# A minibinder on the helical face of an N-acetyltransferase domain

The surface covered by this binder was a helical face of an N-acetyltransferase domain-containing protein. Aromatic and aliphatic side chains ran across it, bordered by polar and charged ones. The minibinder, 76 residues long, laid its fourth helix along this face, with further contacts from helix 3 and an N-terminal loop.

Target sequence: MHVRSFQLSDYHSVTVLLQNCLSEDCFDETIKAFAKQLHWDGELVLVAEEQEEVIGLIIGTIDNDNGYYYRVAVEPSHRRKGVGKLLIESMRQRFLQRHVHKIIVNVDQFNERILPVYESAGYSASDFSRANGLSILKQASM

Starting binder sequence: MDVEDFLDENGDVDEEEFEEVLGMELSKFRREVLKYAEEGDSERLVEFVEENFPQEYVIIVIFLSMLVEGKARRQQ

The two are predicted to dock like this:
């Protein structure tokens, strides 16, 4: 299992992955943000691959020198295998390379299922702060 | 231009905008997208898009194909 940058030939596998992981509205919003992120900096769109299968995706973005984990998706049949942890750790390295000092995660009450993935990557509930239904994660030191 | 510039208020591909800007009938595009999705031939769809659309639109068209495929799968 390894993480690499998204390639256009992954489009179908990623479509299926996101359809399996996301609601209709979330899927459509993710596709739009995905296209924008790929245009801006495609090295911040990563896939997890096992046995030549795409089993996970992370979309990161940088705004005002803050890194954001915009979307993390792991194929349901491959959960609890460290895929989400590997995706987050890999994106963190991409942020470090771009001199990002603070990482923010938007987690609201309707997206609570993402928290276990961040916990597996070494973040805890105390690493979050909340504002207007958002949770913000700070990276103290990289 | 972004993917959103080719979508109507319901989030569906805007037929008039697609055909006017990209030069292919939307019904043909949908048939090709769903054909390659059914065959599991992602590289052939990418080749189809590269062969039939201007290079500056290739990424946008691939993402429109993902939206088309996603909606079709939800209706099944």
């Amino acid at each position: 299992m390894h993480v690499r940058s998204f390639q256009l030939s992954d489009y179908h596998s990623v479509t299926v992955l996101l359809q399996n992981c996301l609601s209709e509205d979330c899927f459509d919003e993710t596709i739009k943000a995905f296209a924008k992120q790929l245009h801006w900096d495609g090295e911040l769109v990563l896939v997890a691959e096992e046995q030549e299968e795409v089993i996970g995706l992370i979309i990161g973005t940088i705004d005002n020198d803050n890194g954001y984990y915009y979307r993390v998706a792991v194929e349901p049949s491959h959960r609890r295998k460290g895929v989400g942890k590997l995706l987050i750790e890999s994106m963190r390295q991409r942020f470090l390379q771009r001199h990002v000092h603070k990482i923010i995660v938007n987690v609201d009450q309707f997206n609570e299922r993402i928290l276990p993935v961040y916990e597996s990557a070494g973040y805890s509930a105390s690493d979050f702060s909340r504002a207007n239904g958002l949770s913000i994660l700070k990276q103290a030191s990289m | 231009m972004d993917v959103e510039d080719f979508l109507d208020e319901n989030g569906d591909v805007d037929e008039e905008e697609f055909e006017e800007v990209l030069g292919m009938e939307l019904s043909k595009f949908r048939r090709e997208v769903l054909k390659y999705a059914e065959e599991g031939d992602s590289e052939r769809l990418v080749e189809f898009v590269e062969e039939n659309f201007p290079q500056e639109y290739v990424i946008i068209v691939i993402f429109l194909s993902m939206l088309v495929e996603g909606k079709a799968r939800r209706q099944q």

All structures and binding outcomes described here were predicted by computation, and none was measured. Each variant was built from the reference, meaning the best design up to that point, and compared with it. Changes were always in the binder, and the starting design served as the first reference.

## The two ends of the binder chain

The change p.Arg73Tyr lay near the end of helix 4, where arginine only grazed target Val16. Predicted binding stayed about the same, and the reference was kept. Tyr73 rested against target Gln19, a peripheral contact that apparently offered no net advantage.

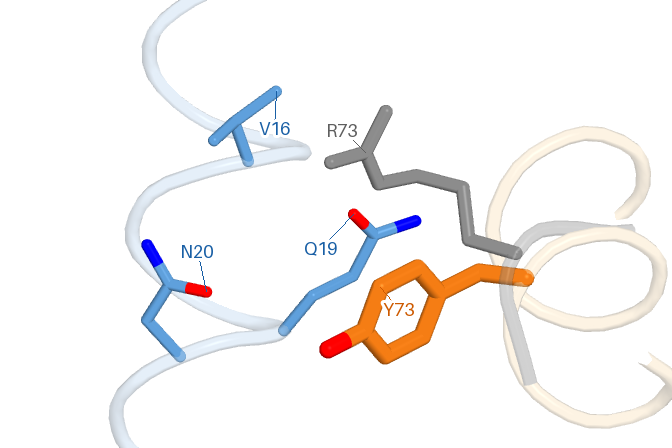
The change p.Arg73Tyr is shown with the old side chain in gray, the new one in orange, and target Val16, Gln19 and Asn20 in blue. Here and below, any dashes link polar atoms that lie close in one sampled model; some don't hold up in repeat predictions, and the text doesn't count them.

The next variant combined p.Asp2Glu in the loop with p.Arg30Lys in helix 2. Asp2 had scarcely reached target Lys36, and Arg30 had no consistent contact with the target. The pair gave a predicted gain and became the reference. Glu2 formed a salt bridge with target Lys36, Lys30 remained without a stable partner, and the backbone of binder Gly70 gained a hydrogen bond to target Gln19. Glutamate's extra methylene plausibly brought its charge within reach of the lysine, although neither change was tested alone.

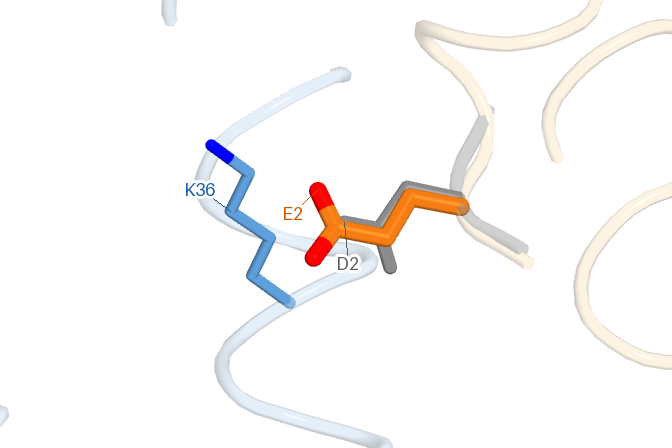
The change p.Asp2Glu is shown beside target Lys36.

## Helix 4 and its supporting helices

In helix 4, p.Ile62Met replaced a side chain that lay against target Tyr11. This variant was predicted to bind much worse and was set aside. Met62 still touched Tyr11, and binder Met66 gained contact with target Phe34, but binder Leu7 and Ile59 parted from target Lys32 and Leu38, respectively. The longer side chain may have shifted the way the helix sat.

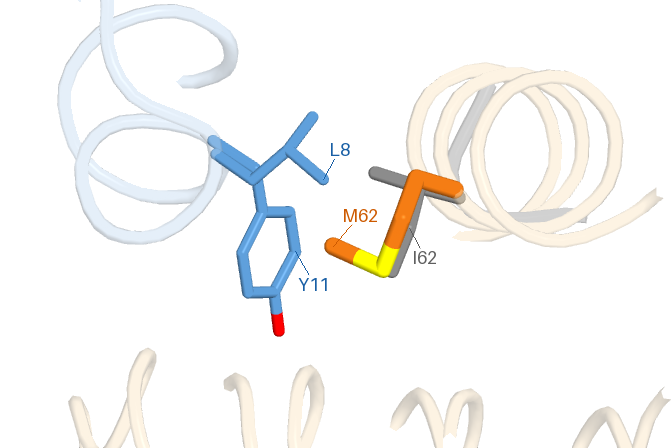
The change p.Ile62Met is shown with target Leu8 and Tyr11.

Another variant carried p.Arg73Gln. In the current reference, Arg73 leaned on target Gln19 and hydrogen-bonded to it. The calculation had no real preference, so arginine stayed. Gln73 kept the contact without the hydrogen bond, suggesting that neither this bond nor the positive charge contributed much.

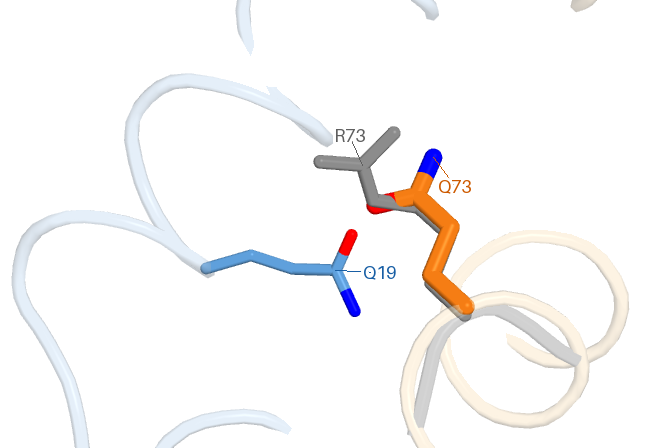
The change p.Arg73Gln is shown next to target Gln19.

Two neighbors in helix 4 were replaced together by p.Met66Gln and p.Leu67Tyr. Met66 had nestled among target Tyr11, Val14, Thr15 and Ile31, while Leu67 touched target Asp28 and Ile31. The result was a predicted loss, and neither change was kept. Gln66 retained Tyr11 and hydrogen-bonded to Thr15 but no longer reached Val14 or Ile31. Tyr67 stayed on Ile31 and hydrogen-bonded to Asp28. Polar groups give up bonds to water when they enter an interface, so the new hydrogen bonds may not have repaid the lost nonpolar packing. The share due to each change was unknown.

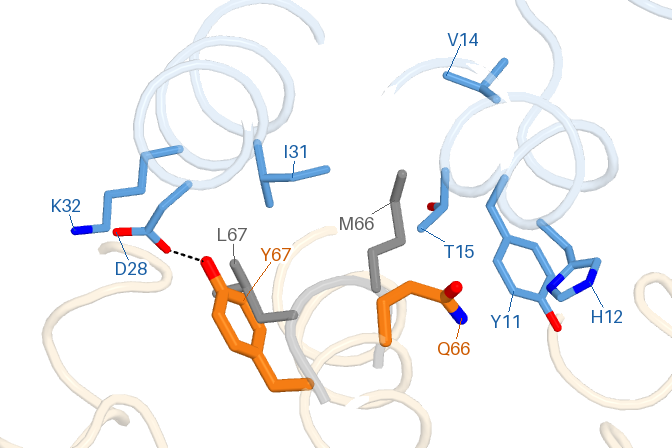
The changes p.Met66Gln and p.Leu67Tyr are shown among target residues including Tyr11, Val14, Thr15, Asp28 and Ile31.

The change p.Ser42Val in helix 3 came with p.Met66Val. Ser42 had touched target Tyr11, and Met66 had spanned target Tyr11, Val14, Thr15 and Ile31. The calculation strongly disfavored the pair, which was dropped. The binder could not be placed reliably, so its new contacts were unknown. Valine is short and branches near the backbone, and it may have failed to fill the space left by methionine, but the change at position 42 could also have been responsible.

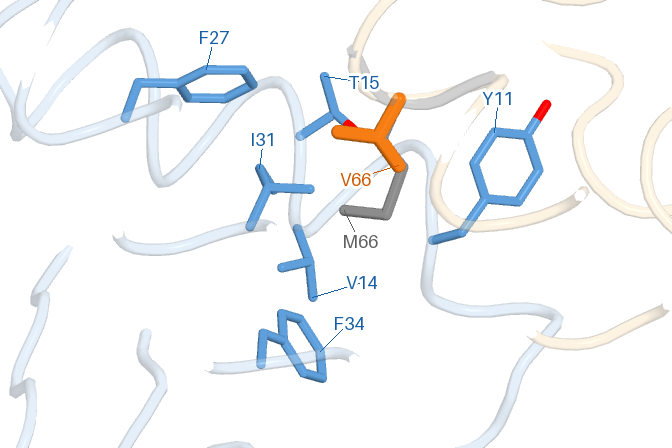
The change p.Met66Val, laid onto the earlier design's pose, is shown with target Tyr11, Val14, Thr15, Phe27, Ile31 and Phe34.

Two aromatic rings were removed by p.Tyr36Glu in helix 2 and p.Phe63Gln in helix 4. Binder Tyr36 had only brushed target Tyr11, whereas Phe63 covered target Ile31, Phe34, Ala35 and Leu38. A large predicted loss followed, and the reference stood. No dependable arrangement of the complex emerged. A polar amide facing that hydrophobic patch was a likely cause, although the new glutamate might also have disturbed the binder's own fold.

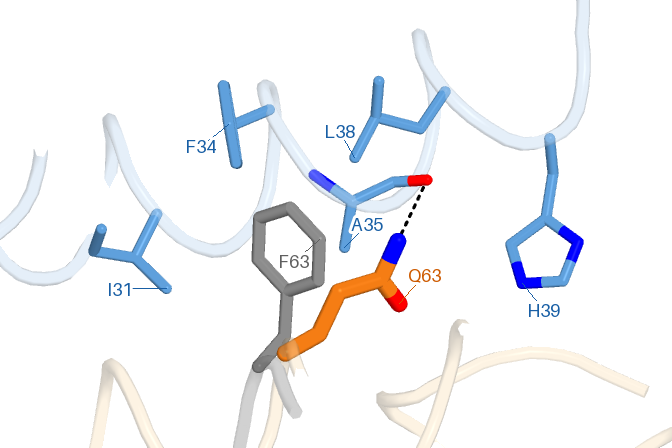
The change p.Phe63Gln is shown with target Ile31, Phe34, Ala35, Leu38 and His39.

With p.Leu67Ile, the leucine touching target Asp28 and Ile31 gave way to its isomer. The variant was predicted to bind worse, so leucine was retained. Ile67 held on to Ile31 but lost Asp28, while binder Glu69 gained contact with target His12. Isoleucine branches closer to the backbone and suits a helix somewhat less well, so shape probably mattered here in addition to hydrophobicity.

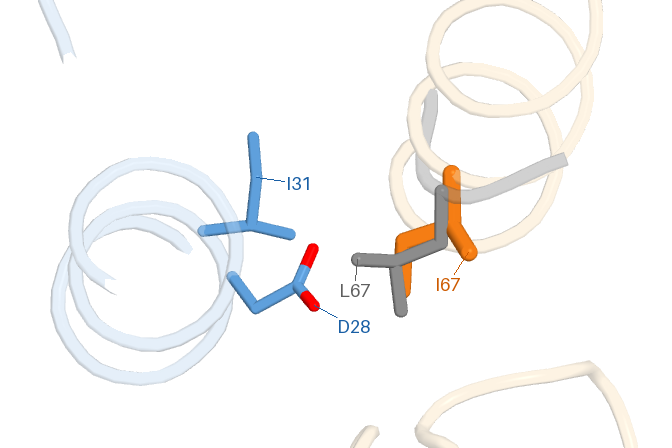
The change p.Leu67Ile is shown against target Asp28 and Ile31.

## The target's acidic edge

One variant joined p.Ala37Thr in helix 2 to p.Arg74Trp at the end of helix 4. Ala37 had made marginal contact with target His12. Arg74 had lain along target Glu24 and formed salt bridges with both Glu24 and Asp28. The predicted loss was large, and both changes were discarded. The modelled complex was too uncertain to assign contacts. Tryptophan could not supply a charge to pair with those carboxylates, a plausible explanation that this double change could not establish.

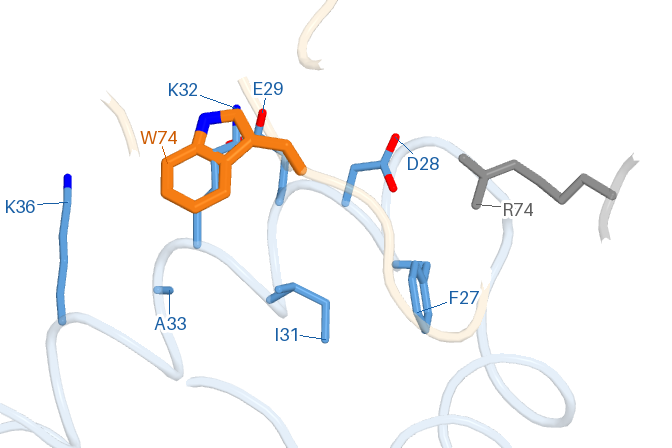
The change p.Arg74Trp, laid onto the earlier design's pose, is shown near target residues including Phe27, Asp28, Ile31 and Lys32.

The single change p.Arg74Val removed the same arginine from between target Glu24 and Asp28. It too was strongly disfavored by the calculation and was not kept. Again the binder had no trustworthy placement, but here the effect belonged to position 74 alone. A long, positively charged side chain appeared to help anchor the helix at this acidic edge.

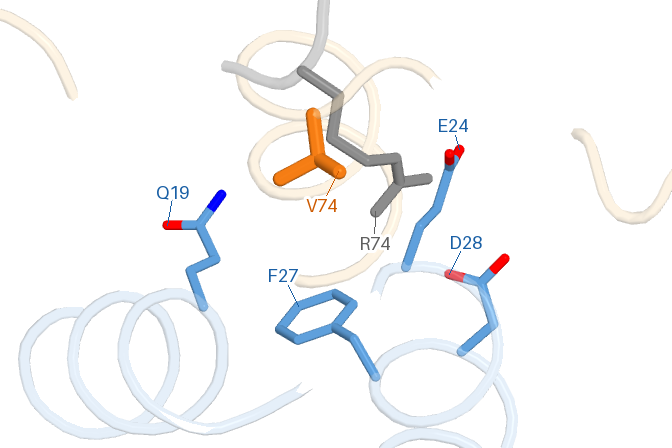
The change p.Arg74Val is shown with target Gln19, Glu24, Phe27 and Asp28.

## The hydrophobic center and its borders

The change p.Phe63Ile put an aliphatic side chain where the ring had met target Ile31, Phe34, Ala35 and Leu38. There was no appreciable predicted gain or loss, and the reference remained. Ile63 reached only Phe34 and Ala35. Other contacts shifted in both directions: binder Ile62 and Met66 picked up target Leu8 and Phe34, respectively, while binder Glu2 lost its salt bridge. The patch seemed to accept a nonpolar residue without requiring a ring.

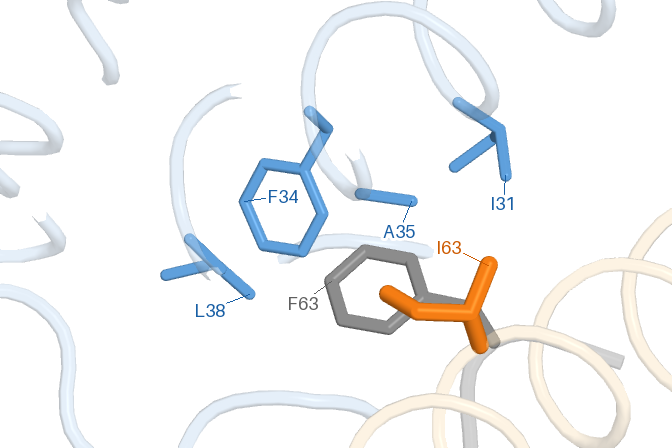
The change p.Phe63Ile is shown facing target Ile31, Phe34, Ala35 and Leu38.

Farther along helix 4, p.Gly70Ala added a methyl group to a residue whose only contact had been a backbone hydrogen bond to target Gln19. The calculation favored this variant, and it became the reference. Ala70 preserved the bond and added packing against target Gln19 and Phe27, although binder Leu7 and Leu67 lost touch with target Lys32 and Asp28, respectively. The methyl probably filled a small gap. Alanine also favors helical structure more than glycine does, which may have steadied this turn.

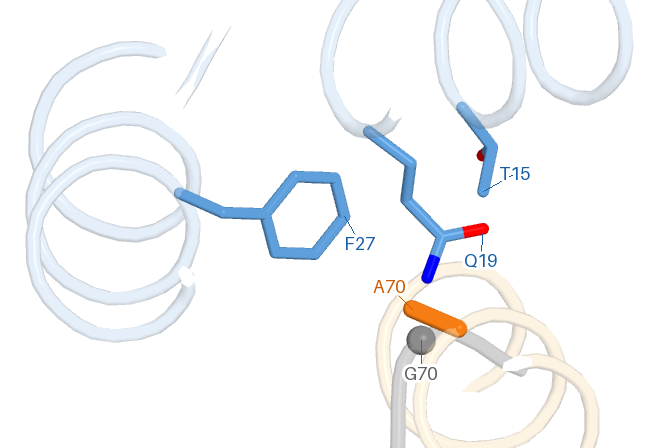
The change p.Gly70Ala is shown with target Thr15, Gln19 and Phe27.

The changes p.Ser42Thr and p.Arg74Gln were then made together. Ser42 had contacted target Ser9 and Tyr11, and Arg74 still paired with target Glu24 and Asp28. This variant was predicted to bind far worse and was not carried forward. Thr42 hydrogen-bonded to the backbone of target Ser9 and touched Tyr11 and His12. Gln74 rested on Glu24 without any salt bridge, while binder Lys71 formed one to Glu24. Given the earlier valine result, losing arginine was the likelier cause, though a cost from threonine could not be excluded.

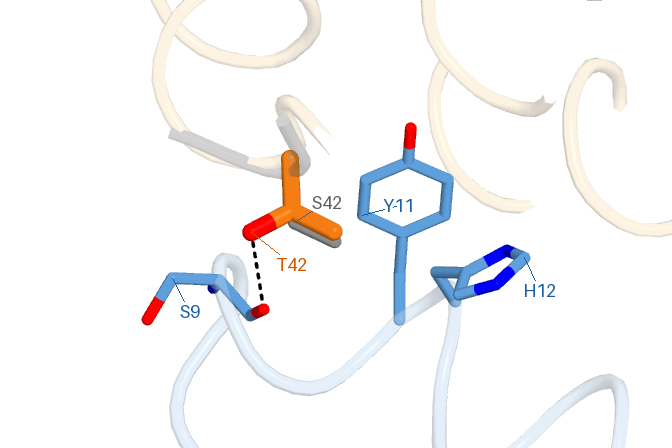
The change p.Ser42Thr is shown beside target Ser9, Tyr11 and His12.

In p.Phe63Met, a flexible thioether chain replaced the ring lying over target Ile31, Phe34, Ala35 and Leu38. A predicted gain made this the new reference. Met63 kept all of these partners except Leu38. Nearby, binder Ile62 gained target Leu8, and binder Met66 gained target Val14 and Phe34. Methionine may have let the helix settle more closely while still reaching Ile31, which isoleucine at this position had not done.

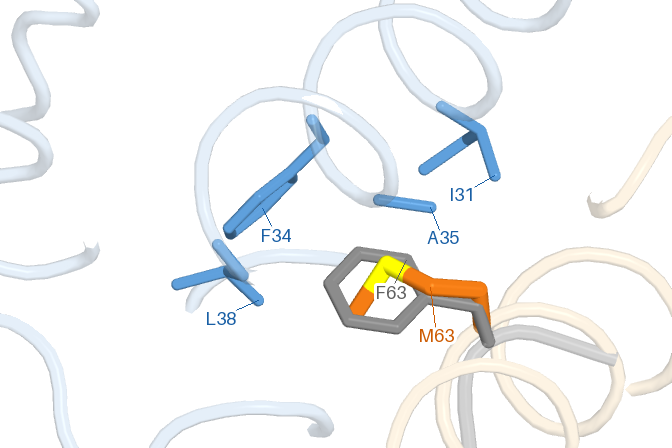
The change p.Phe63Met is shown over target Ile31, Phe34, Ala35 and Leu38.

The change p.Ala70His enlarged the residue that touched target Gln19 and Phe27 and bonded to Gln19 through its backbone. Predicted binding was essentially level, and alanine stayed. His70 hydrogen-bonded to target Gln19 and Glu24 and lay against both, as well as Phe27. Binder Lys71 gained a salt bridge to Glu24, but binder Leu67 and Arg74 lost their interactions with target Asp28. The new contacts appeared to have been traded for old ones.

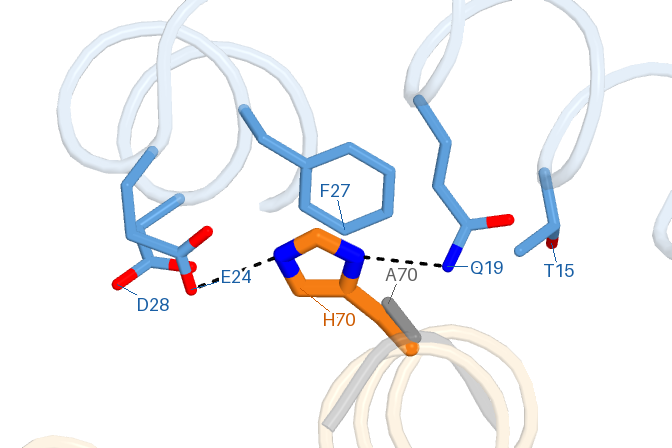
The change p.Ala70His is shown among target Thr15, Gln19, Glu24, Phe27 and Asp28.

## Around target Leu8 and Ser9, and the binder's loop

In helix 3, p.Glu43Pro altered a residue that only skimmed target Ser9. The calculation rated the variant about equal to the reference, which was kept. Pro43 made the same faint contact. Proline often disrupts helices, but it can be accommodated in a first turn, which may have been the situation here.

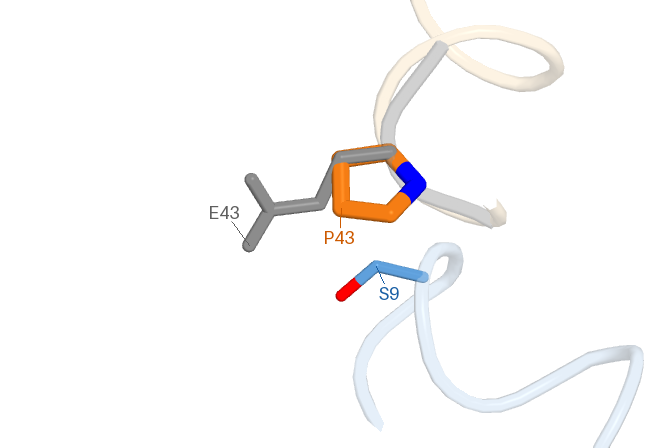
The change p.Glu43Pro is shown near target Ser9.

The change p.Val58Leu lengthened a helix 4 side chain that had been just within reach of target Leu8. It was neutral for predicted binding and was not adopted. Leu58 made no lasting contact with the target, so the extra carbon presumably added nothing to the interface.

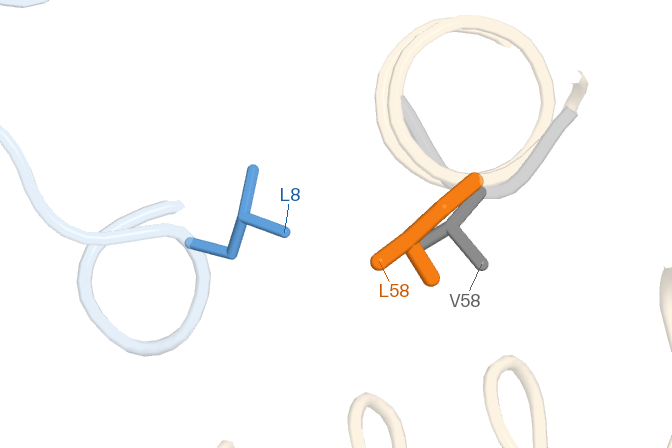
The change p.Val58Leu is shown near target Leu8.

A further variant paired p.Glu2Tyr with p.Ile62Val. In this reference, Glu2 lay against target Lys36 without a salt bridge, and Ile62 touched target Leu8 and Tyr11. The pair was predicted to bind about as well as the reference and did not replace it. Both new residues kept their predecessors' partners. Binder Met63 gained target Leu38, while binder Val46 lost target Tyr11. Unless opposing effects cancelled, position 2 did not need a charge, and position 62 tolerated a smaller branched residue more readily than it had the longer methionine.

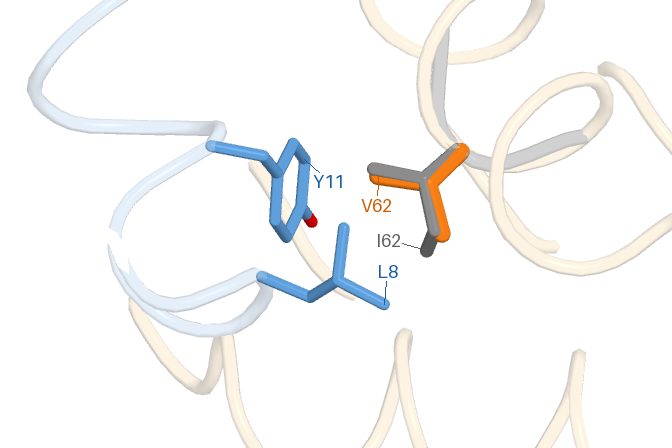
The change p.Ile62Val is shown with target Leu8 and Tyr11.

## The interface as a whole

The best design carried p.Asp2Glu, p.Arg30Lys, p.Phe63Met and p.Gly70Ala. It was predicted to bind far better than the starting design, and its interface was modelled with confidence.

Final binder sequence: MEVEDFLDENGDVDEEEFEEVLGMELSKFKREVLKYAEEGDSERLVEFVEENFPQEYVIIVIMLSMLVEAKARRQQ

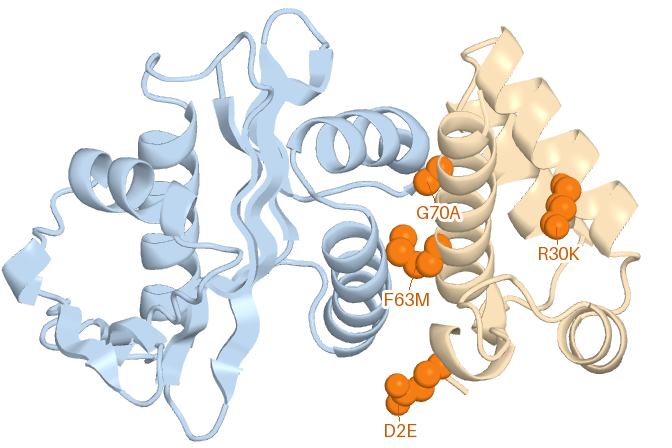
The whole final complex is shown with the target in pale blue, the binder in pale orange, and side chains that differ from the start as orange spheres.

The predictions favored a binder with a well-fitted nonpolar stripe along helix 4. This meant a compact, branched residue at position 62 against target Leu8 and Tyr11, and methionine at 63 over target Ile31, Phe34 and Ala35. It also included leucine at 67 and methionine at 66, which reached from target Tyr11 to Phe34, although position 66 was only ever changed in pairs. At position 70, beside target Gln19 and Phe27, alanine was preferred to glycine, and histidine offered nothing more.

At the acidic edge, the calculation favored binder Arg74 facing target Glu24 and Asp28, and every variant lacking it showed a large predicted loss. Binder positions 43, 58 and 73 tolerated the changes tried, while the case for glutamate at position 2 rested on a paired change. The predictions argued against removing Arg74, placing methionine at 62 or isoleucine at 67 and, less certainly, shortening Met66 or bringing polar side chains into the nonpolar stripe, even where they formed new hydrogen bonds.